Biochemist: A tyrosine on one of the target's helices sits in the middle of this site. The target is ribosomal protein S18-alanine N-acetyltransferase from Actinomycetota, and the binder is a nanobody.

Target: MITIKPEVREMAAVDVDQVYAIEASAHVTPWSRLTFQREIANKRHNICLVAEVGESVVGFVCLYHVLDEGHVTNIAVAAPYQNKGIATRLMLEAVERVVKRGIKRLTLEVRKSNTKAQYLYIKFGFKMSGLRKAYYTDNREDALVFWTGDISDGNYQRLFKEIREGLDDRE

Starting nanobody: QVQLVESGGGLVQVGGSLRLSCVVSGSTDSFNIIGWYRQAPGKRREMVADILYNGVTDYAGSVKGRFTISRDNAKKTSYLQMNNVKPEDTGVYYCRLVSVDGYWGQGTQVTVSS

Folding the sequences together gives this model.
Amino acid sequence: MITIKPEVREMAAVDVDQVYAIEASAHVTPWSRLTFQREIANKRHNICLVAEVGESVVGFVCLYHVLDEGHVTNIAVAAPYQNKGIATRLMLEAVERVVKRGIKRLTLEVRKSNTKAQYLYIKFGFKMSGLRKAYYTDNREDALVFWTGDISDGNYQRLFKEIREGLDDRE
Amino acid sequence: QVQLVESGGGLVQVGGSLRLSCVVSGSTDSFNIIGWYRQAPGKRREMVADILYNGVTDYAGSVKGRFTISRDNAKKTSYLQMNNVKPEDTGVYYCRLVSVDGYWGQGTQVTVSS
């Protein structure tokens, strides 16, 4: 079996249709194409990455950052490419970039029912810090609020290296 | 302080079964992953299986289909059911909280004999 080796790069306007197709299939209340275009355009505060296999976009991640805090705002992987380390690769690349920009902590909201995403985030050192009741408008589902500790410190950087080494060993 | 204590190891014949237990004590975030790892003599410690607080699991390819991880959150306990064991399953088995600094227990020895 040929191992999938995705390439991660910055999202561009040309990617938006493929990214939207992934978004719409992965999420109940998807972002619009216009939202992705706005995210890409705001280079000062946003990092938007895609994962490619061949010429196909197979996943993406978006982060927003202000001051020393970053917010993982969206992540998804196309269904045929799930459970193959692509979301892990996207997060590794995103974290590396925000650390270089001086970001110290990351946060996100995640549906209580989204156990795959929670699994990923906990492996990346996110810890549950709060709950927002009835946060999601489609079904009034609660959101878990997660935060990392300082992503630039030695303890986190050791975790980061372990994640990367574990992924490389599986690929 | 968090402590993890493994038990249930011992001698098992090839093709046999064994169940390991891991009790977690101390103050922990309940939104965690418990992982099982093993170390054979002269080899590096390797992941075997892990399990999210709500039951989602992941397995190393070498044990998939033969081992089953579970957890009982009320008892703060994880179980590793080892079926159809092979000589290469011999080693010291450890549990820990995944991505939480640094508490390995003493481990429990599993020895697979013919």

Structural biologist: All structures and outcomes here come from computed predictions, not measurements. Numbering is sequential along each chain, with no antibody scheme. Swaps are always in the binder, and residues numbered above 114 belong to the target.

Biochemist: Leu52, in CDR2, rests against target Thr115 and that tyrosine, Tyr119. Does L52Y make the nanobody bind better?

Structural biologist: No, it's predicted to bind far worse. No reliable complex emerges, perhaps because the ring crowds the helix.

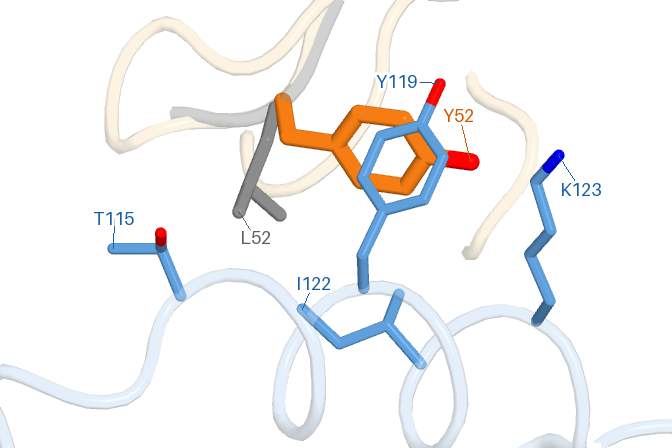
L52Y overlaid on the earlier pose near target Thr115 and Tyr119, with the old side chain gray, the new one orange and target residues blue. Only one of the repeated predictions is pictured each time, with dashes for its possible hydrogen bonds; a bond that most other predictions lack is treated as absent in the text.

Biochemist: Phe31 in CDR1 contacts Met128 and Leu144. In CDR2, Ile51 grazes Tyr119 and Tyr53 hydrogen-bonds to Gln118. Is binding preserved in F31L/I51V/Y53K?

Structural biologist: No, predicted binding is greatly reduced. The candidate has no convincing placement, and I can't single out one swap.

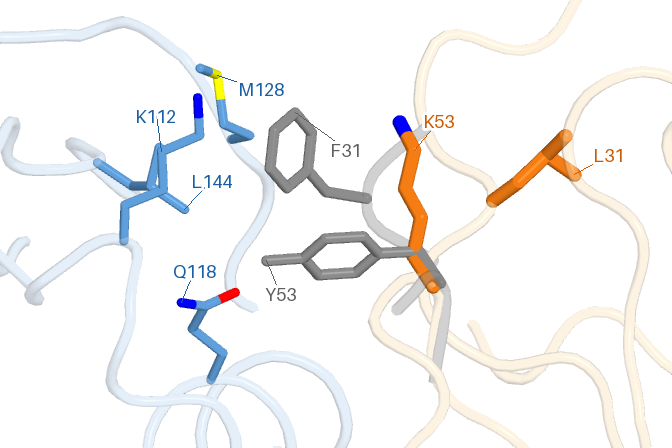
F31L and Y53K overlaid near target Gln118, Met128 and Leu144.

Biochemist: Back to Leu52, against Thr115 and Tyr119. What does L52G do to the interaction?

Structural biologist: It tightens the modelled interaction, giving the best design so far. Glycine only brushes Tyr119, but binder Val56 now reaches Lys116 and Tyr119, while binder Asp58 trades Tyr119 packing for a salt bridge to Lys123. With these neighbors, removing the side chain may let CDR2 settle differently.

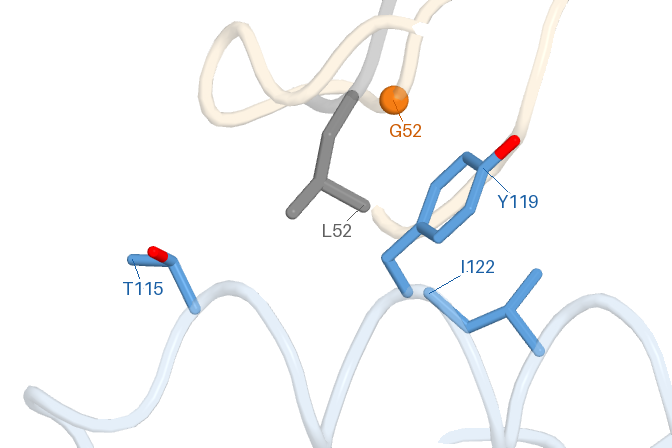
L52G beside target Thr115, Tyr119 and Ile122.

Biochemist: So Gly52 carries forward. In CDR2, Asp50 hydrogen-bonds to Tyr119 and pairs with Lys123, while Val56 touches Thr115, Lys116 and Tyr119. Does D50R/V56M bind more tightly?

Structural biologist: No, computed binding is much weaker, with no dependable pose. Arginine could repel Lys123, though methionine may contribute too.

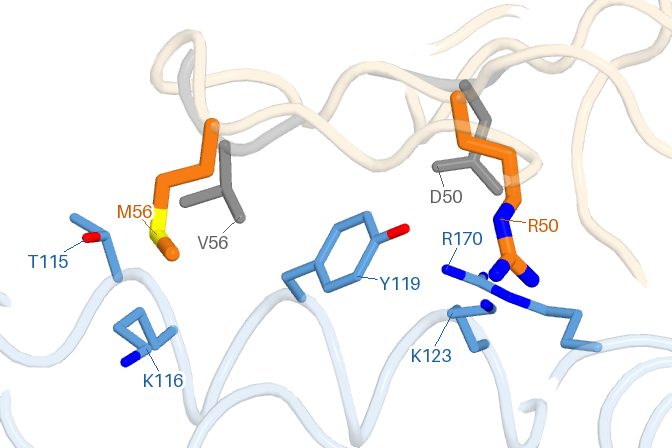
D50R/V56M overlaid near target Lys116, Tyr119 and Lys123.

Biochemist: Asn32 in CDR1 skims Ile122, and Arg96 in CDR3 forms a salt bridge with Glu162. How would changing them along with Asp50, as N32D/D50T/R96M, affect the interaction?

Structural biologist: It's expected to weaken it greatly. The docking is uncertain, plausibly because the charged partners of Lys123 and Glu162 disappear together.

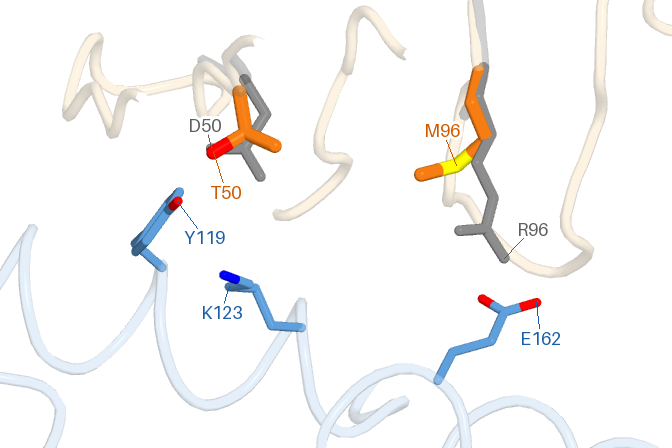
D50T and R96M overlaid near target Tyr119, Lys123 and Glu162.

Biochemist: Tyr53 hydrogen-bonds to Gln118 and now leans on Ile122. Does Y53L improve binding?

Structural biologist: No, predicted binding falls sharply, leaving no trustworthy pose. Leucine is hydrophobic but lacks tyrosine's ring and hydroxyl, which probably suit this partly polar patch.

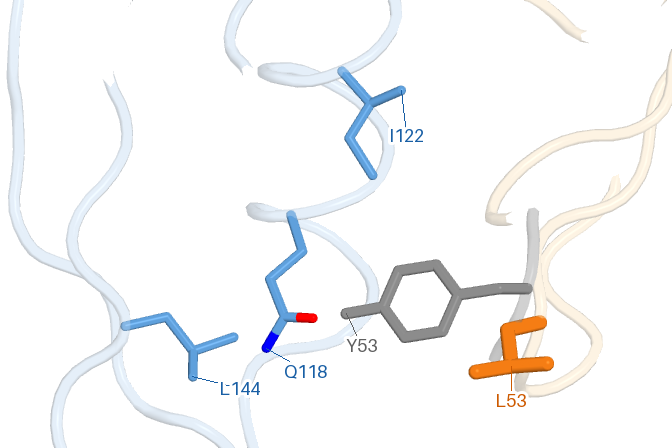
Y53L beside target Gln118, Ile122 and Leu144.

Biochemist: Val56 lies against Thr115, Lys116 and Tyr119. Is binding preserved with V56Y?

Structural biologist: No, it's reduced in the prediction. Tyrosine packs against Lys116 and Tyr119 and hydrogen-bonds to target Asn83. Elsewhere, binder Asp58 loses Lys123, Tyr59 loses Arg170 and Asp101 loses Lys127, suggesting that the ring shifts this version of the binder.

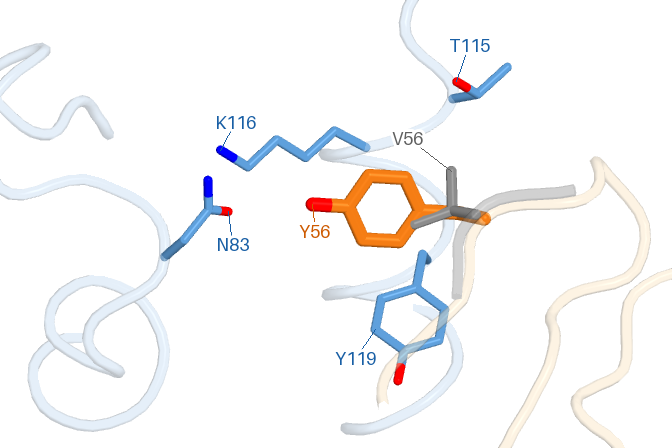
V56Y beside target Asn83, Lys116 and Tyr119.

Biochemist: Phe31 covers Met128 and Leu144, and Gly52 hardly reaches Tyr119. Tell me what F31D/G52L does.

Structural biologist: It loosens the modelled interaction considerably. Asp31 hydrogen-bonds to the Met128 backbone but gives up Leu144. Leu52 meets Tyr119 again, and the contacts gained with glycine vanish. A charge on that hydrophobic patch is probably costly, though neither swap is tested alone here.

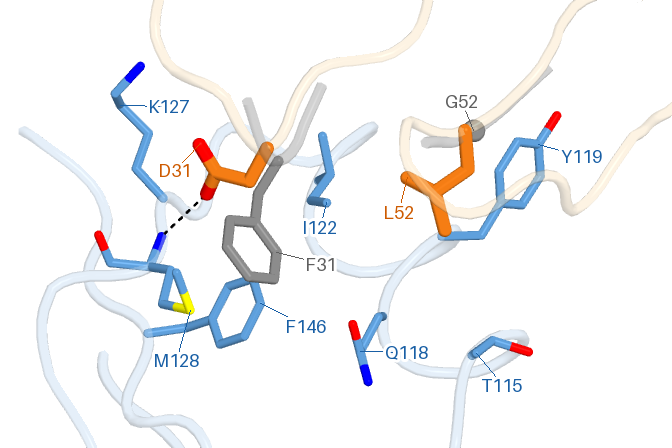
F31D/G52L beside target Tyr119, Lys127 and Met128.

Biochemist: Asp29 in CDR1 grazes Lys127 and Met128, Tyr53 bonds to Gln118, and the backbone of Tyr59 in CDR2 bonds to Arg170. Does D29W/Y53T/Y59W bind more tightly than the best design so far?

Structural biologist: No, it's predicted to be far weaker, without a settled pose. Losing Tyr53 is a reasonable suspect, given Y53L, but the tryptophans may also interfere.

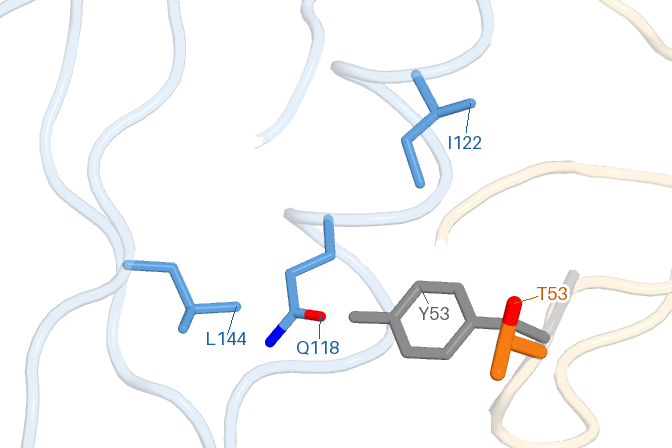
Y53T beside target Gln118, Ile122 and Leu144.

Biochemist: Phe31 sits on Met128 and Leu144, Val56 on the Tyr119 helix, and Val100, in CDR3, on Asn155 and Tyr156. How would F31I/V56Y/V100A change things?

Structural biologist: It would weaken predicted binding. Ile31 touches Ile122 and Met128, Tyr56 touches Lys116 and Tyr119, and Ala100 keeps only Asn155. The bridge from Asp58 to Lys123 breaks, as with V56Y alone, which may explain part of it.

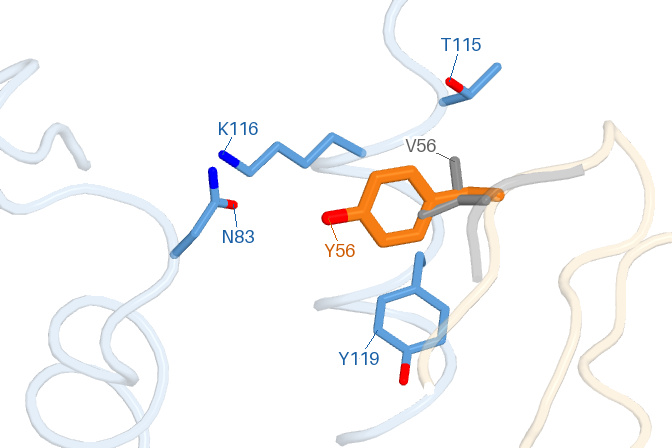
V56Y beside target Thr115, Lys116 and Tyr119.

Biochemist: Ile33 in CDR1 nestles against Tyr119, Ile122 and Lys123. Asp50 and Asp58 pair with that lysine, and Asp58 also with Arg170. Does I33T/D50S/D58E bind better?

Structural biologist: No, far worse by computation, and no clear arrangement emerges. Less hydrophobic packing and altered acids could both undermine the hold on the helix.

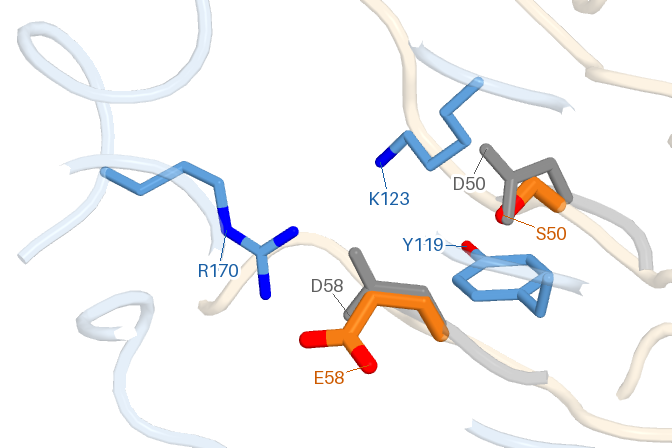
D58E and D50S overlaid near target Tyr119, Lys123 and Arg170.

Biochemist: Asn54 in CDR2 hydrogen-bonds to the Thr115 backbone, while Phe31 and Val100 contact the Met128 and Tyr156 patches. Does binding survive F31G/N54I/V100I?

Structural biologist: No, predicted binding drops steeply, and the pose is unresolved. Glycine removes a ring and Ile54 a polar side chain; either might matter.

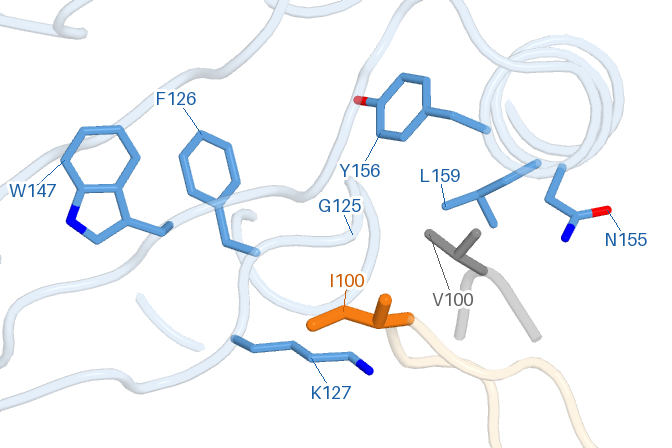
V100I overlaid near target Asn155, Tyr156 and Leu159.

Biochemist: Ile33, Asp50 and Val56 all touch Tyr119. What does I33F/D50Y/V56I do?

Structural biologist: It greatly loosens the computed interaction. Without a credible pose, I can only infer crowding around Tyr119 and a missing partner for Lys123.

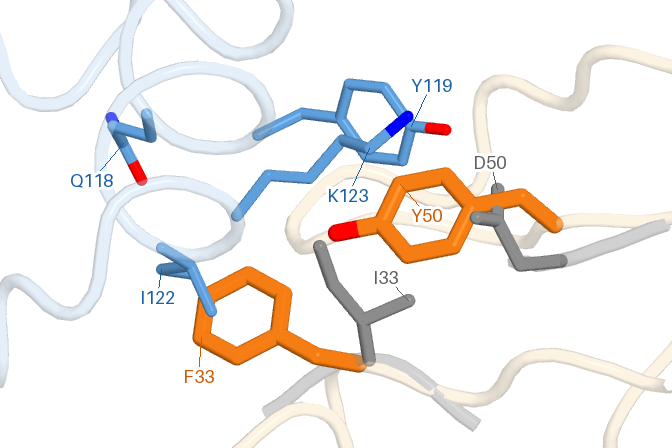
D50Y and I33F overlaid near target Tyr119, Ile122 and Lys123.

Biochemist: Asn32 brushes Ile122, Asn54 bonds to Thr115, and Asp58 bridges Lys123 and Arg170. Is N32D/N54E/D58Y a tighter binder?

Structural biologist: No, binding is expected to be much weaker, and the nanobody has no definite position. Tyrosine can't replace those salt bridges, although the new acids may also hurt.

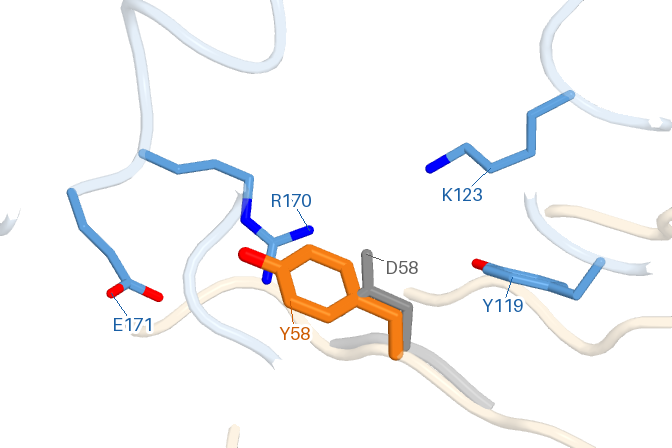
D58Y overlaid near target Tyr119, Lys123 and Arg170.

Biochemist: Take Asn32 and Asp58 again, plus Tyr59 with its backbone bond to Arg170. How would N32S/D58P/Y59L change the interaction?

Structural biologist: It would weaken it severely in the model, with no reliable contacts to read. Proline removes a charge and might distort the neighboring backbone.

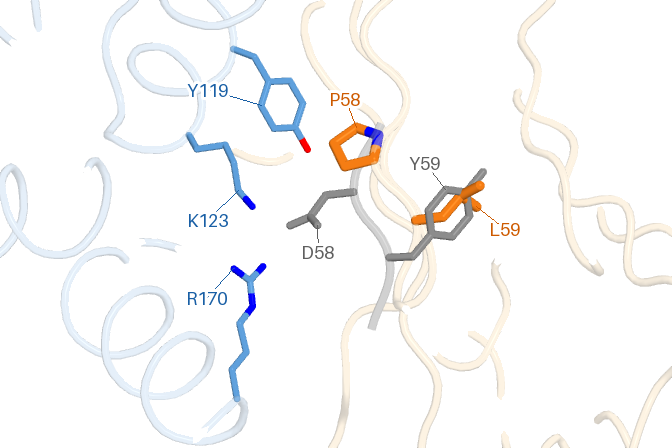
D58P and Y59L beside target Tyr119, Lys123 and Arg170.

Biochemist: Val56 still touches Thr115, Lys116 and Tyr119. Does V56R improve binding?

Structural biologist: No, it's predicted to bind far worse, and its placement is doubtful. A positive charge beside Lys116 is probably unfavorable.

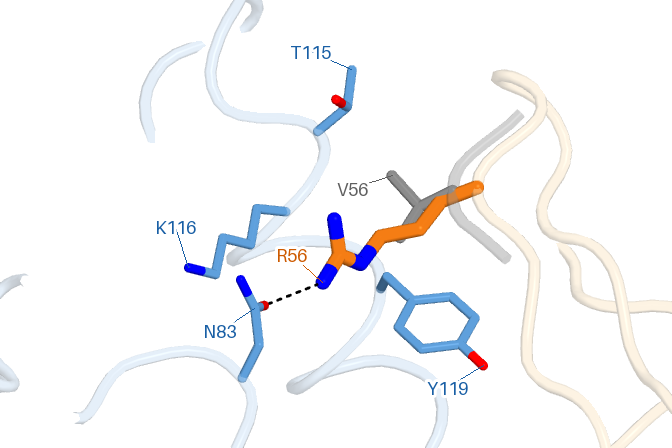
V56R beside target Thr115, Lys116 and Tyr119.

Biochemist: Phe31 contacts Met128 and Leu144, Gly52 skims Tyr119, and Val56 rests on the same helix. Is binding preserved in F31I/G52L/V56Y?

Structural biologist: Preserved and improved, by prediction, so this becomes the best design so far. Ile31 keeps Met128. Leu52 and Tyr56 both pack against Thr115 and Tyr119, with Tyr56 also on Lys116. Asp58 leaves Lys123 to hydrogen-bond with Tyr119. Each swap appears in an earlier losing candidate, so the benefit seems to depend on the combination, perhaps on Leu52 and Tyr56 enclosing Tyr119 together.

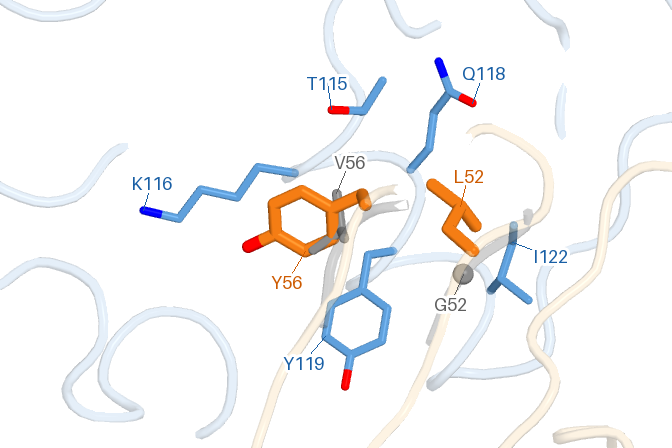
V56Y and G52L beside target Thr115, Lys116 and Tyr119.

Biochemist: In that design, Asn32 has no lasting target contact, and Val100 touches Asn155 and Tyr156. What does N32T/V100A do?

Structural biologist: It tightens the predicted interaction, and both swaps stay. Thr32 makes no consistent contact either, Ala100 keeps Tyr156, and binder Asn54 exchanges packing for a hydrogen bond at Thr115. These contacts don't clearly explain the gain.

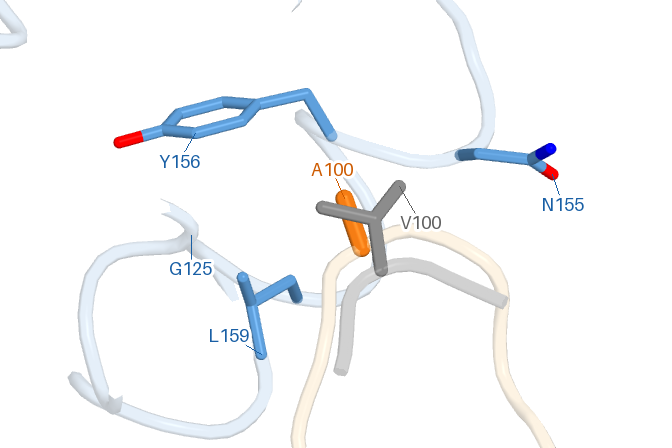
V100A beside target Asn155, Tyr156 and Leu159.

Biochemist: Which design comes out best overall?

Structural biologist: That one, with far better predicted binding than the start and a confidently modelled interface. It carries F31I/N32T/V56Y/V100A, with position 52 back to leucine.

Its sequence: QVQLVESGGGLVQVGGSLRLSCVVSGSTDSITIIGWYRQAPGKRREMVADILYNGYTDYAGSVKGRFTISRDNAKKTSYLQMNNVKPEDTGVYYCRLVSADGYWGQGTQVTVSS

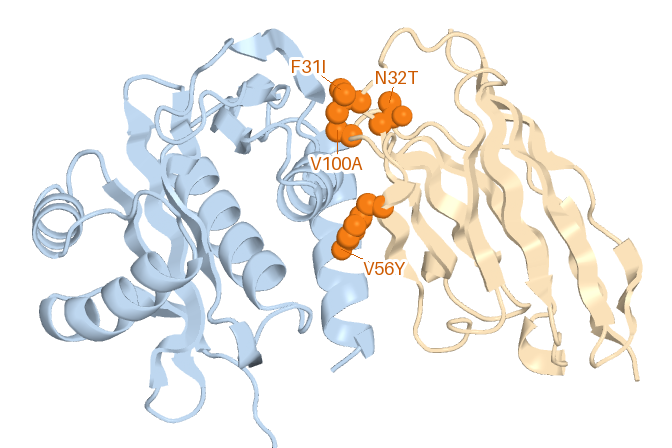
The whole final complex, with the target pale blue, the binder pale orange and the side chains that differ from the start as orange spheres.

Biochemist: What does this target want from a binder?

Structural biologist: The predictions favor surrounding target Tyr119 with hydrophobic side chains, binder Ile33, Leu52 and Tyr56, and with short hydrogen-bonding acids, Asp50 and Asp58. Positions 52 and 56 are best chosen together: glycine suits Val56, whereas Tyr56 pays off alongside Leu52 and Ile31.

Around that center, they favor Tyr53 bonding to Gln118, Asn54 bonding to Thr115, and a hydrophobic residue at 31 against Met128. A small side chain at 100 suffices at Tyr156. Binder Arg96 pairs with Glu162, and framework Arg44, never swapped, with Glu165 and Asp169.

They disfavor tyrosine at 52, arginine at 56 and replacing Tyr53. Every candidate that changes Ile33, Asp50 or Asp58 also fares far worse, though always with other swaps present, so keeping them is the safer choice.